Scientist: The starting design is an antibody Fv: VH: QVQLVQSGPEVKKPGASVKVSCKASGYTFKFYAISWVRQAPGQGLEWLGWIAPYYGITNYAQKFQGRVTMTTDTSTSTASMELRSLRSDDTAVYYCARGRFYFFHSRYSRKNGAGDPWGQGTLVTVSS VL: DIQMTQSPVSLSASVGDRVTITCRASQSSSSYLNWYQQKPGRAPKLLIYYTRNLQTGGPSRFSGRGSETEFSLTISSLQPEDFATYYCQQNSINLSTFGQGTKLEIK

Its target is an HTH hxlR-type domain-containing protein from Actinomycetes: MTRSRAQDPNVCGVTAAIAVIDGKWKTILLWLLESSPHRPGELRRRLPGLTEKVLTQTLREMETDGLVHREVHDVRPLKTVYSLTAFGRELSEALAPVSDWGHRCLEKLAESQPVS

This is the structural model for those sequences.
Amino acid sequence: MTRSRAQDPNVCGVTAAIAVIDGKWKTILLWLLESSPHRPGELRRRLPGLTEKVLTQTLREMETDGLVHREVHDVRPLKTVYSLTAFGRELSEALAPVSDWGHRCLEKLAESQPVS
Amino acid sequence: QVQLVQSGPEVKKPGASVKVSCKASGYTFKFYAISWVRQAPGQGLEWLGWIAPYYGITNYAQKFQGRVTMTTDTSTSTASMELRSLRSDDTAVYYCARGRFYFFHSRYSRKNGAGDPWGQGTLVTVSS
Amino acid sequence: DIQMTQSPVSLSASVGDRVTITCRASQSSSSYLNWYQQKPGRAPKLLIYYTRNLQTGGPSRFSGRGSETEFSLTISSLQPEDFATYYCQQNSINLSTFGQGTKLEIK
């Protein structure tokens, strides 16, 4: 589902970026597709909590946002493969320092004796 | 204060299955991976795989594909590893270890896949 | 599939000695290489991560270096508590491989 805020020219760039990666699955799918192209079945096998319905919707949202490319190979049976676009790779690179900051947050929480 | 406490020793016959548990405390369980490593008597360390609780994603070493299942229960902060179709050469001490699982390459966070801390180990003996 | 080969397999040394343990990858690998120390009857303990970073609280006499296929762990001046078995680990998010270990014994 494409967020309407991502299309609003007055929205903050950080707010737009957050809207584009919103949801449980988009960041892990970016990561998996960064490593290699995948068929939907391969993605589901790596992510057992991810249903076919949610995966299909999530990949379509990412495609609409220009992050992934869907290729249908005209072979029998038909083969669909997803890969990152150049734009998707730019987002993946932009997330690296955010990921690093997030891991530092996890370290601070461990020092504060979080509830296990 | 971060601790991983494993279930007690097991004695099994060939063909059986074993399930080893690893209870975590002192950190936010769902945001860290758990790796499983074994050590046969007098031998080195052998990696079996890891599980990341937040997504439920697993990776198993090829040698163990089809025989191993790793699960987590975030409500009890417990990771479990089940090894099926046991053979005598599966006799080993089985360790869990907390790992960091980073999705994106980052030059600032270099602990990906490194185990810290480790559980105390669980001896699994497979004999007829 | 990367194989990790440690050398030497075992080593005798005296307190105060400088020792170097090597770990060779069968093909060029990333810098995600870790070193562990294991004492008998104990779980392994992380010592060095990402080739050269000392784990927090680890002794400064330990250092790591290397790249691609050749990695090493150096102990600049052995202490009595350093006699243990050392393992390297090449790690990727999809695959992890340990070296066979190096046993460091007192001479």

How does it sit?

Colleague: All structures and binding effects here are predictions, not measurements. Numbering is sequential along each chain, with HC and LC marking the binder's heavy and light chains. HC Ile57, HC Phe101, HC Phe103, HC Phe104 and LC Ile93 surround target Trp31. HC Tyr55 lies against target Lys24, Trp25 and Ile28, while HC Asn59 and LC Asn94 hydrogen-bond to target Arg46.

Scientist: Does HC Gly26→Lys + Tyr32→Arg + Tyr55→Arg + Ser106→Asp strengthen the binder's hold?

Colleague: No, predicted binding gets far weaker, and no reliable pose emerges. HC Tyr55 had supplied packing and hydrogen bonds, HC Tyr32 met target Leu106, and HC Ser106 bonded to target Asp100, which could repel an aspartate. Any of these changes might contribute.

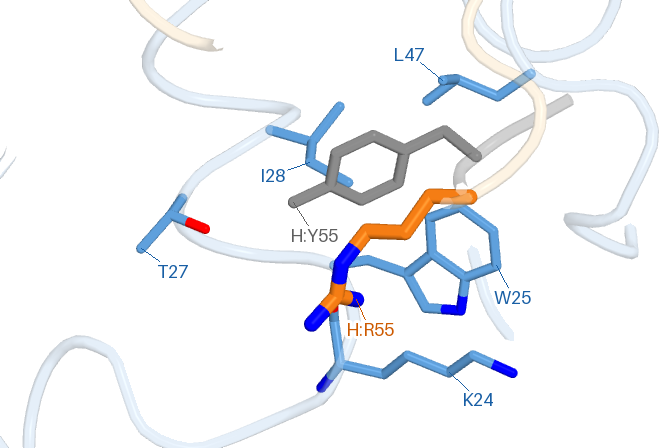
HC Tyr55→Arg near target Lys24, Trp25, Thr27 and Ile28, with the old side chain gray, the new orange and the target blue. Dashes in these pictures mark polar contacts in a single prediction; the text goes by what most predictions agree on, which may be fewer bonds.

Scientist: After HC Tyr27→Ile + Asn59→Ser + Tyr102→Phe + Ser106→Arg, how well does it bind?

Colleague: Probably about as well as before. HC positions 59 and 106 lose their hydrogen bonds to target Arg46 and Asp100, suggesting neither is essential. The starting design stays.

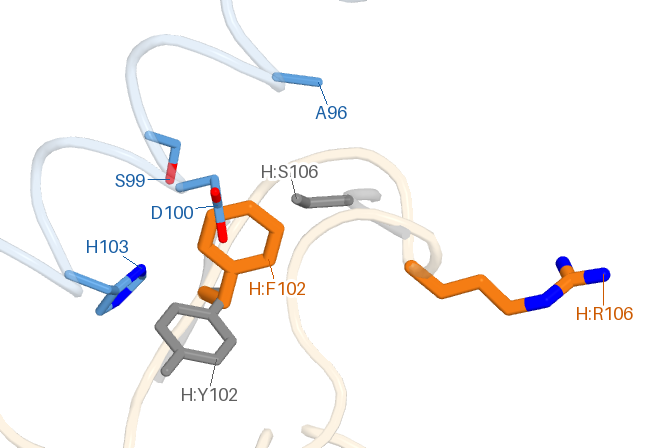
HC Tyr102→Phe + Ser106→Arg near target Asp100 and His103.

Scientist: If built, would HC Asn59→Arg + LC Ile93→Val beat the starting design?

Colleague: Probably not; it is predicted to fall short. The pose is uncertain, but the new arginine may repel target Arg46, and the shorter valine may cover target Trp31 less well.

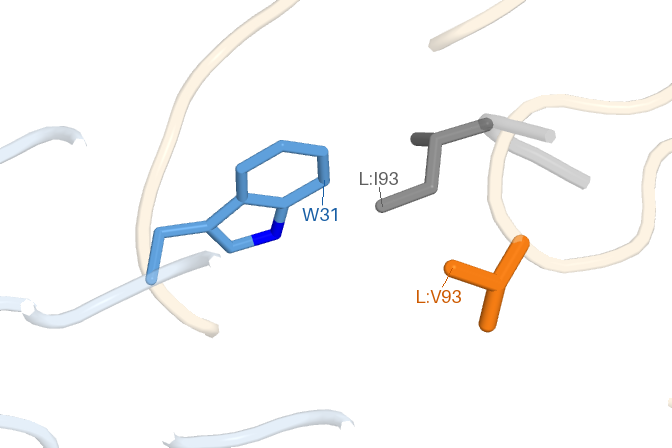
LC Ile93→Val beside target Trp31, overlaid on the earlier pose.

Scientist: Does HC Phe31→Leu + Phe101→Leu tighten binding?

Colleague: No, modelled binding stays roughly level, so neither swap is kept. HC Leu31 still meets target Leu106 and adds Glu107, while HC Leu101 keeps target Trp31 but loses Ile28. The pose shifts, and new hydrogen bonds elsewhere may offset the losses.

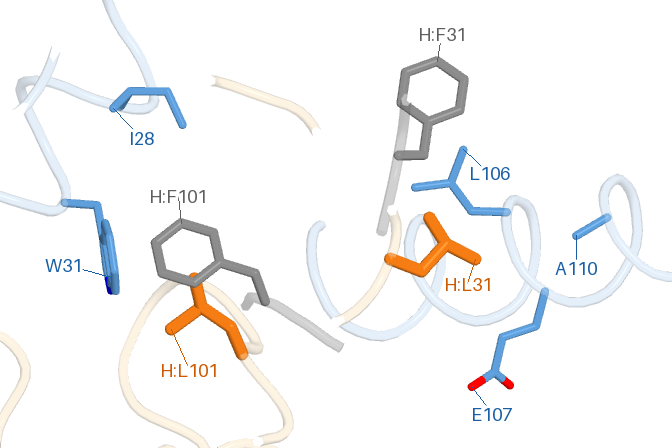
HC Phe31→Leu + Phe101→Leu with target Ile28, Trp31, Leu106 and Glu107.

Scientist: How well does it bind after HC Thr58→Val + His105→Phe?

Colleague: Better than before, the prediction says, making this the best design so far. Both old residues only grazed the target. HC Val58 now packs against target Arg46 and Pro48, with its backbone hydrogen-bonded to that arginine. HC Phe105 takes over the patch HC Phe104 held: target Thr27, Leu30, Trp31, Ser92 and Leu95. That largely nonpolar surface plausibly suits phenylalanine better than histidine, though neither swap is isolated.

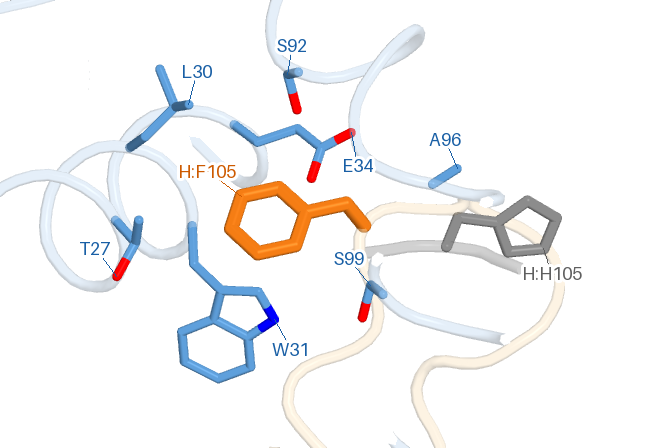
HC His105→Phe among target Thr27, Leu30, Trp31 and Ser92.

Scientist: Would adding HC Ile57→Lys + Tyr102→Ile beat that design?

Colleague: Probably not; it is expected to fall far short, with no dependable pose. HC Ile57 nestled among target Ile28, Trp31, Leu32, Arg46 and Leu47, so lysine might bury a charge beside another positive one. HC Tyr102 only brushed target His103.

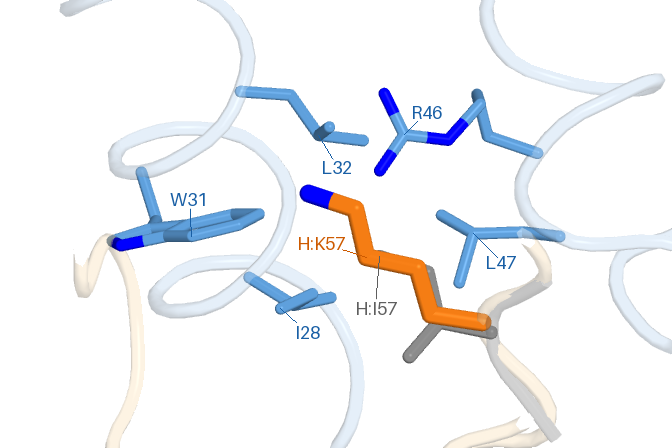
HC Ile57→Lys among target Ile28, Trp31, Leu32 and Arg46, overlaid on the earlier pose.

Scientist: Does HC Ser106→Val + LC Asn94→Gly strengthen the hold?

Colleague: No, computed binding weakens. These positions have little target contact before or after, so the cause is unclear, although HC Phe105 loses contact with target Thr27.

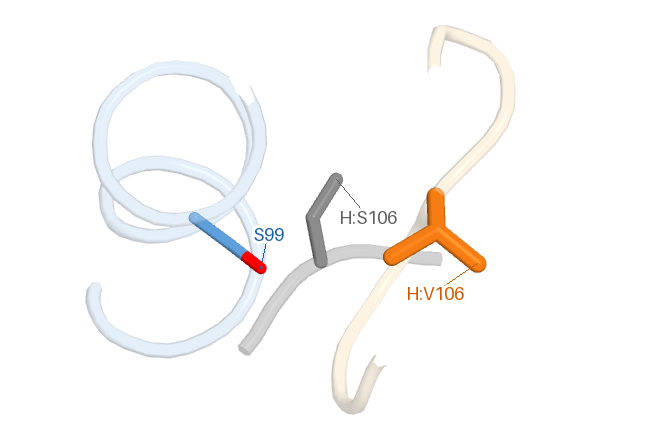
HC Ser106→Val near target Ser99, with the old binder overlaid on the new pose.

Scientist: After HC Tyr54→Glu + Tyr102→Thr, how does it bind?

Colleague: Less well than before, by prediction. Light contacts with target Lys24 and His103 vanish, and HC Tyr55 stops packing against target Lys24 and Trp25. One or both replaced rings may help position neighboring residues.

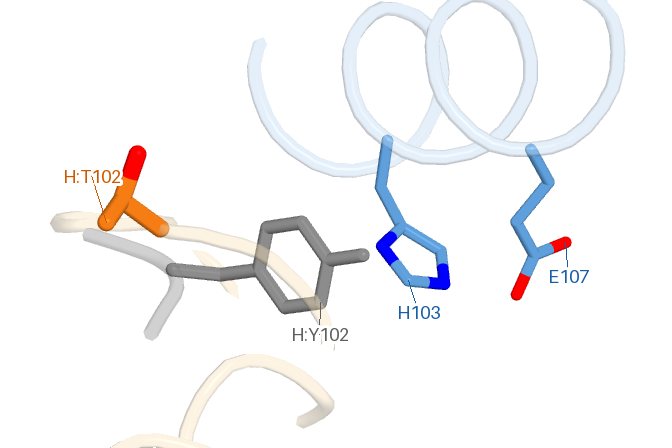
HC Tyr102→Thr near target His103 and Glu107.

Scientist: Would an HC Arg100→Gly + Phe104→Thr design outdo the best so far?

Colleague: Probably not; predicted binding falls far short, and the pose is unresolved. HC Phe104 rested against target His103, and threonine may be too small or polar to replace it. HC Arg100 had no stable target contact by this stage, but glycine could loosen the loop.

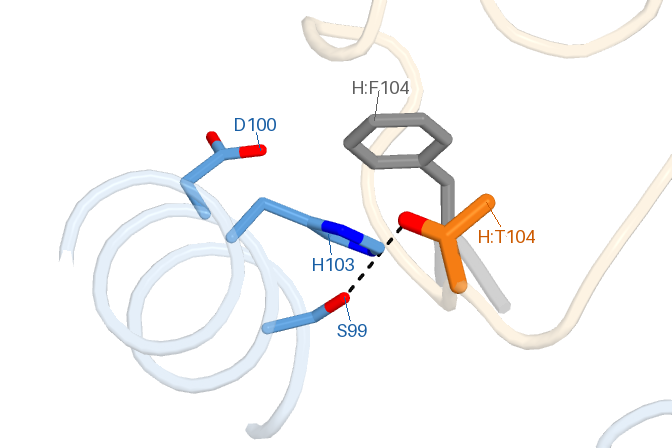
HC Phe104→Thr near target Ser99, Asp100 and His103.

Scientist: Does HC Val58→Ile + Ser106→Arg improve the grip?

Colleague: No, modelled binding gets weaker despite added contacts. HC Ile58 keeps the backbone bonds and also reaches target Arg45. HC Arg106 gains a salt bridge to target Glu34 but sits near target Arg89, where repulsion may outweigh the gain.

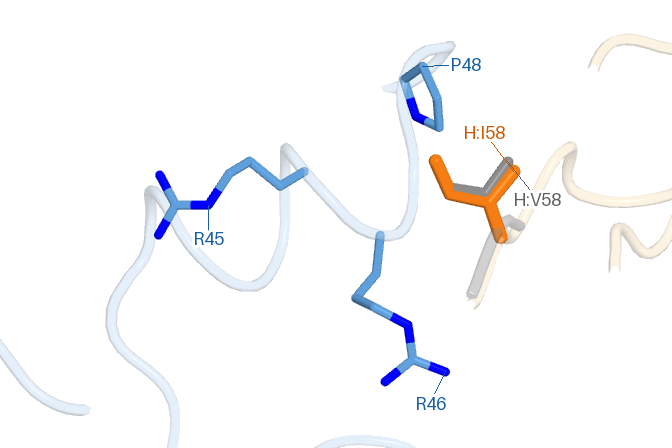
HC Val58→Ile beside target Arg45, Arg46 and Pro48.

Scientist: How is binding after HC Phe31→Trp + Arg110→Lys?

Colleague: It is expected to be about the same, so neither swap is kept. The larger ring still lies against target Leu106, and neither residue at HC position 110 steadily touches the target here.

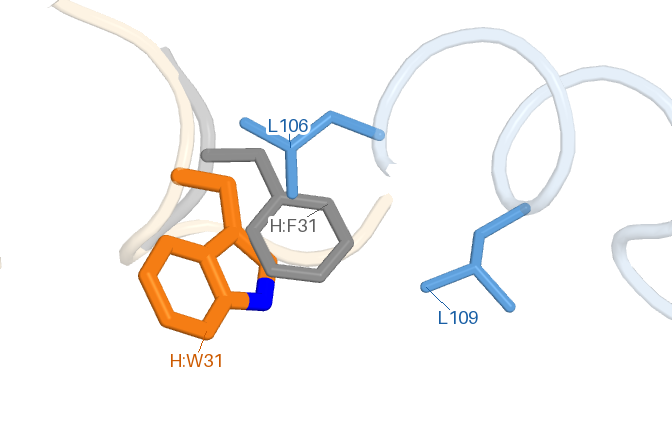
HC Phe31→Trp beside target Leu106 and Leu109.

Scientist: If built, would HC Ile57→Leu + Tyr108→Asn beat the best design so far?

Colleague: Most likely, yes; predicted binding improves, and both swaps carry forward. Leucine occupies the same nonpolar patch, minus target Ile28, while HC position 108 makes no lasting contact either way. Elsewhere, HC Tyr54 regains packing against target Lys24, and the HC Ser106 backbone bonds to target Glu34, so the benefit may be indirect.

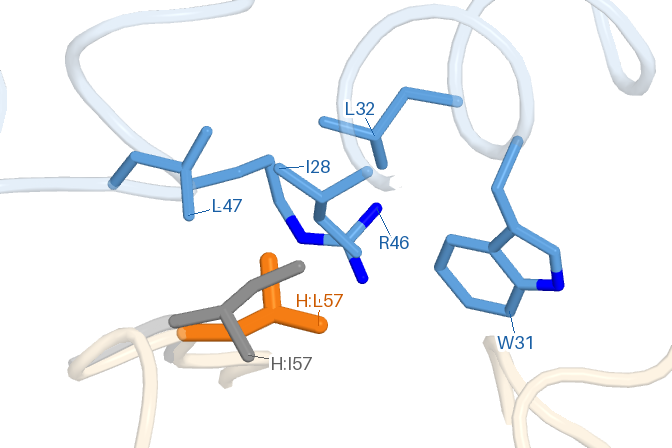
HC Ile57→Leu among target Ile28, Trp31, Leu32, Arg46 and Leu47.

Scientist: Does HC Ala52→Leu + HC Phe104→Leu + HC Arg110→Glu + LC Asn94→Asp strengthen binding?

Colleague: Yes, computed binding strengthens, and all four are kept. HC Leu104 packs against target Trp31 rather than His103, and its backbone bonds to target Ser99 rather than Trp31. HC Leu57 also reaches target Ile28. The other three new residues make no steady target contact, and HC position 110 even loses a salt bridge it had formed with target Glu34. No single swap can take the credit.

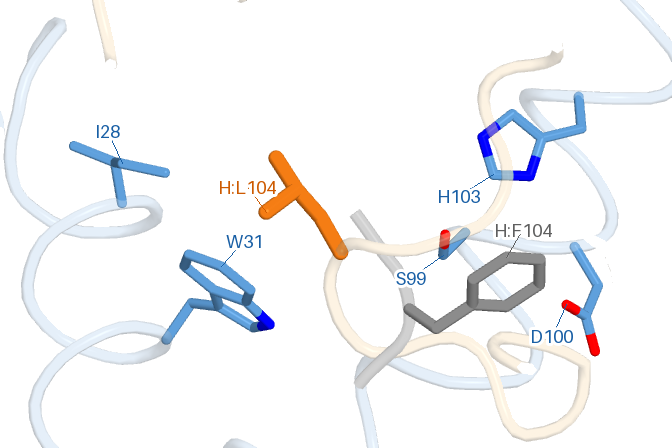
HC Phe104→Leu near target Trp31, Ser99 and His103.

Scientist: After HC Tyr27→Leu + Tyr54→Lys + Leu57→Lys + Asn59→Pro, how well does it bind?

Colleague: Far less well, by prediction, with no trustworthy pose. Lysine again replaces a nonpolar anchor at HC position 57, HC Lys54 may repel target Lys24, and proline could distort the backbone beside HC Val58.

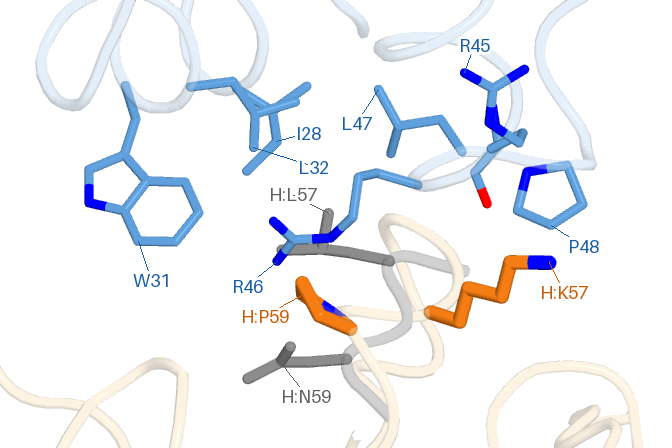
HC Leu57→Lys + Asn59→Pro near target Trp31, Arg46 and Leu47, overlaid on the earlier pose.

Scientist: Which design is best overall?

Colleague: The one carrying HC Ala52→Leu + Ile57→Leu + Thr58→Val + Phe104→Leu + His105→Phe + Tyr108→Asn + Arg110→Glu, with LC Asn94→Asp. It is predicted to bind far better than the start, with moderate confidence in its interface: VH: QVQLVQSGPEVKKPGASVKVSCKASGYTFKFYAISWVRQAPGQGLEWLGWILPYYGLVNYAQKFQGRVTMTTDTSTSTASMELRSLRSDDTAVYYCARGRFYFLFSRNSEKNGAGDPWGQGTLVTVSS VL: DIQMTQSPVSLSASVGDRVTITCRASQSSSSYLNWYQQKPGRAPKLLIYYTRNLQTGGPSRFSGRGSETEFSLTISSLQPEDFATYYCQQNSIDLSTFGQGTKLEIK

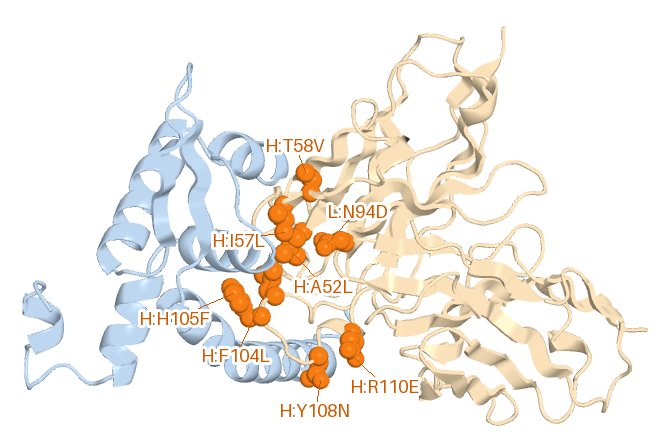
The final complex, with the target pale blue, the binder pale orange and side chains that differ from the start as orange spheres.

Scientist: What does this target want from a binder?

Colleague: The predictions favor nonpolar side chains around target Trp31: HC Leu57, HC Phe103, HC Leu104 and LC Ile93, with the ring of HC Phe105 also reaching target Leu30 and Leu95. They favor compact HC Val58, backbone-bonded to target Arg46, and tyrosines at HC positions 54 and 55 near target Lys24. HC position 31 appears to tolerate several hydrophobic side chains. The predictions disfavor designs with positive charge at HC positions 55, 57 or 59, or threonine at HC position 104, though every swap came with others, so these preferences remain inferences.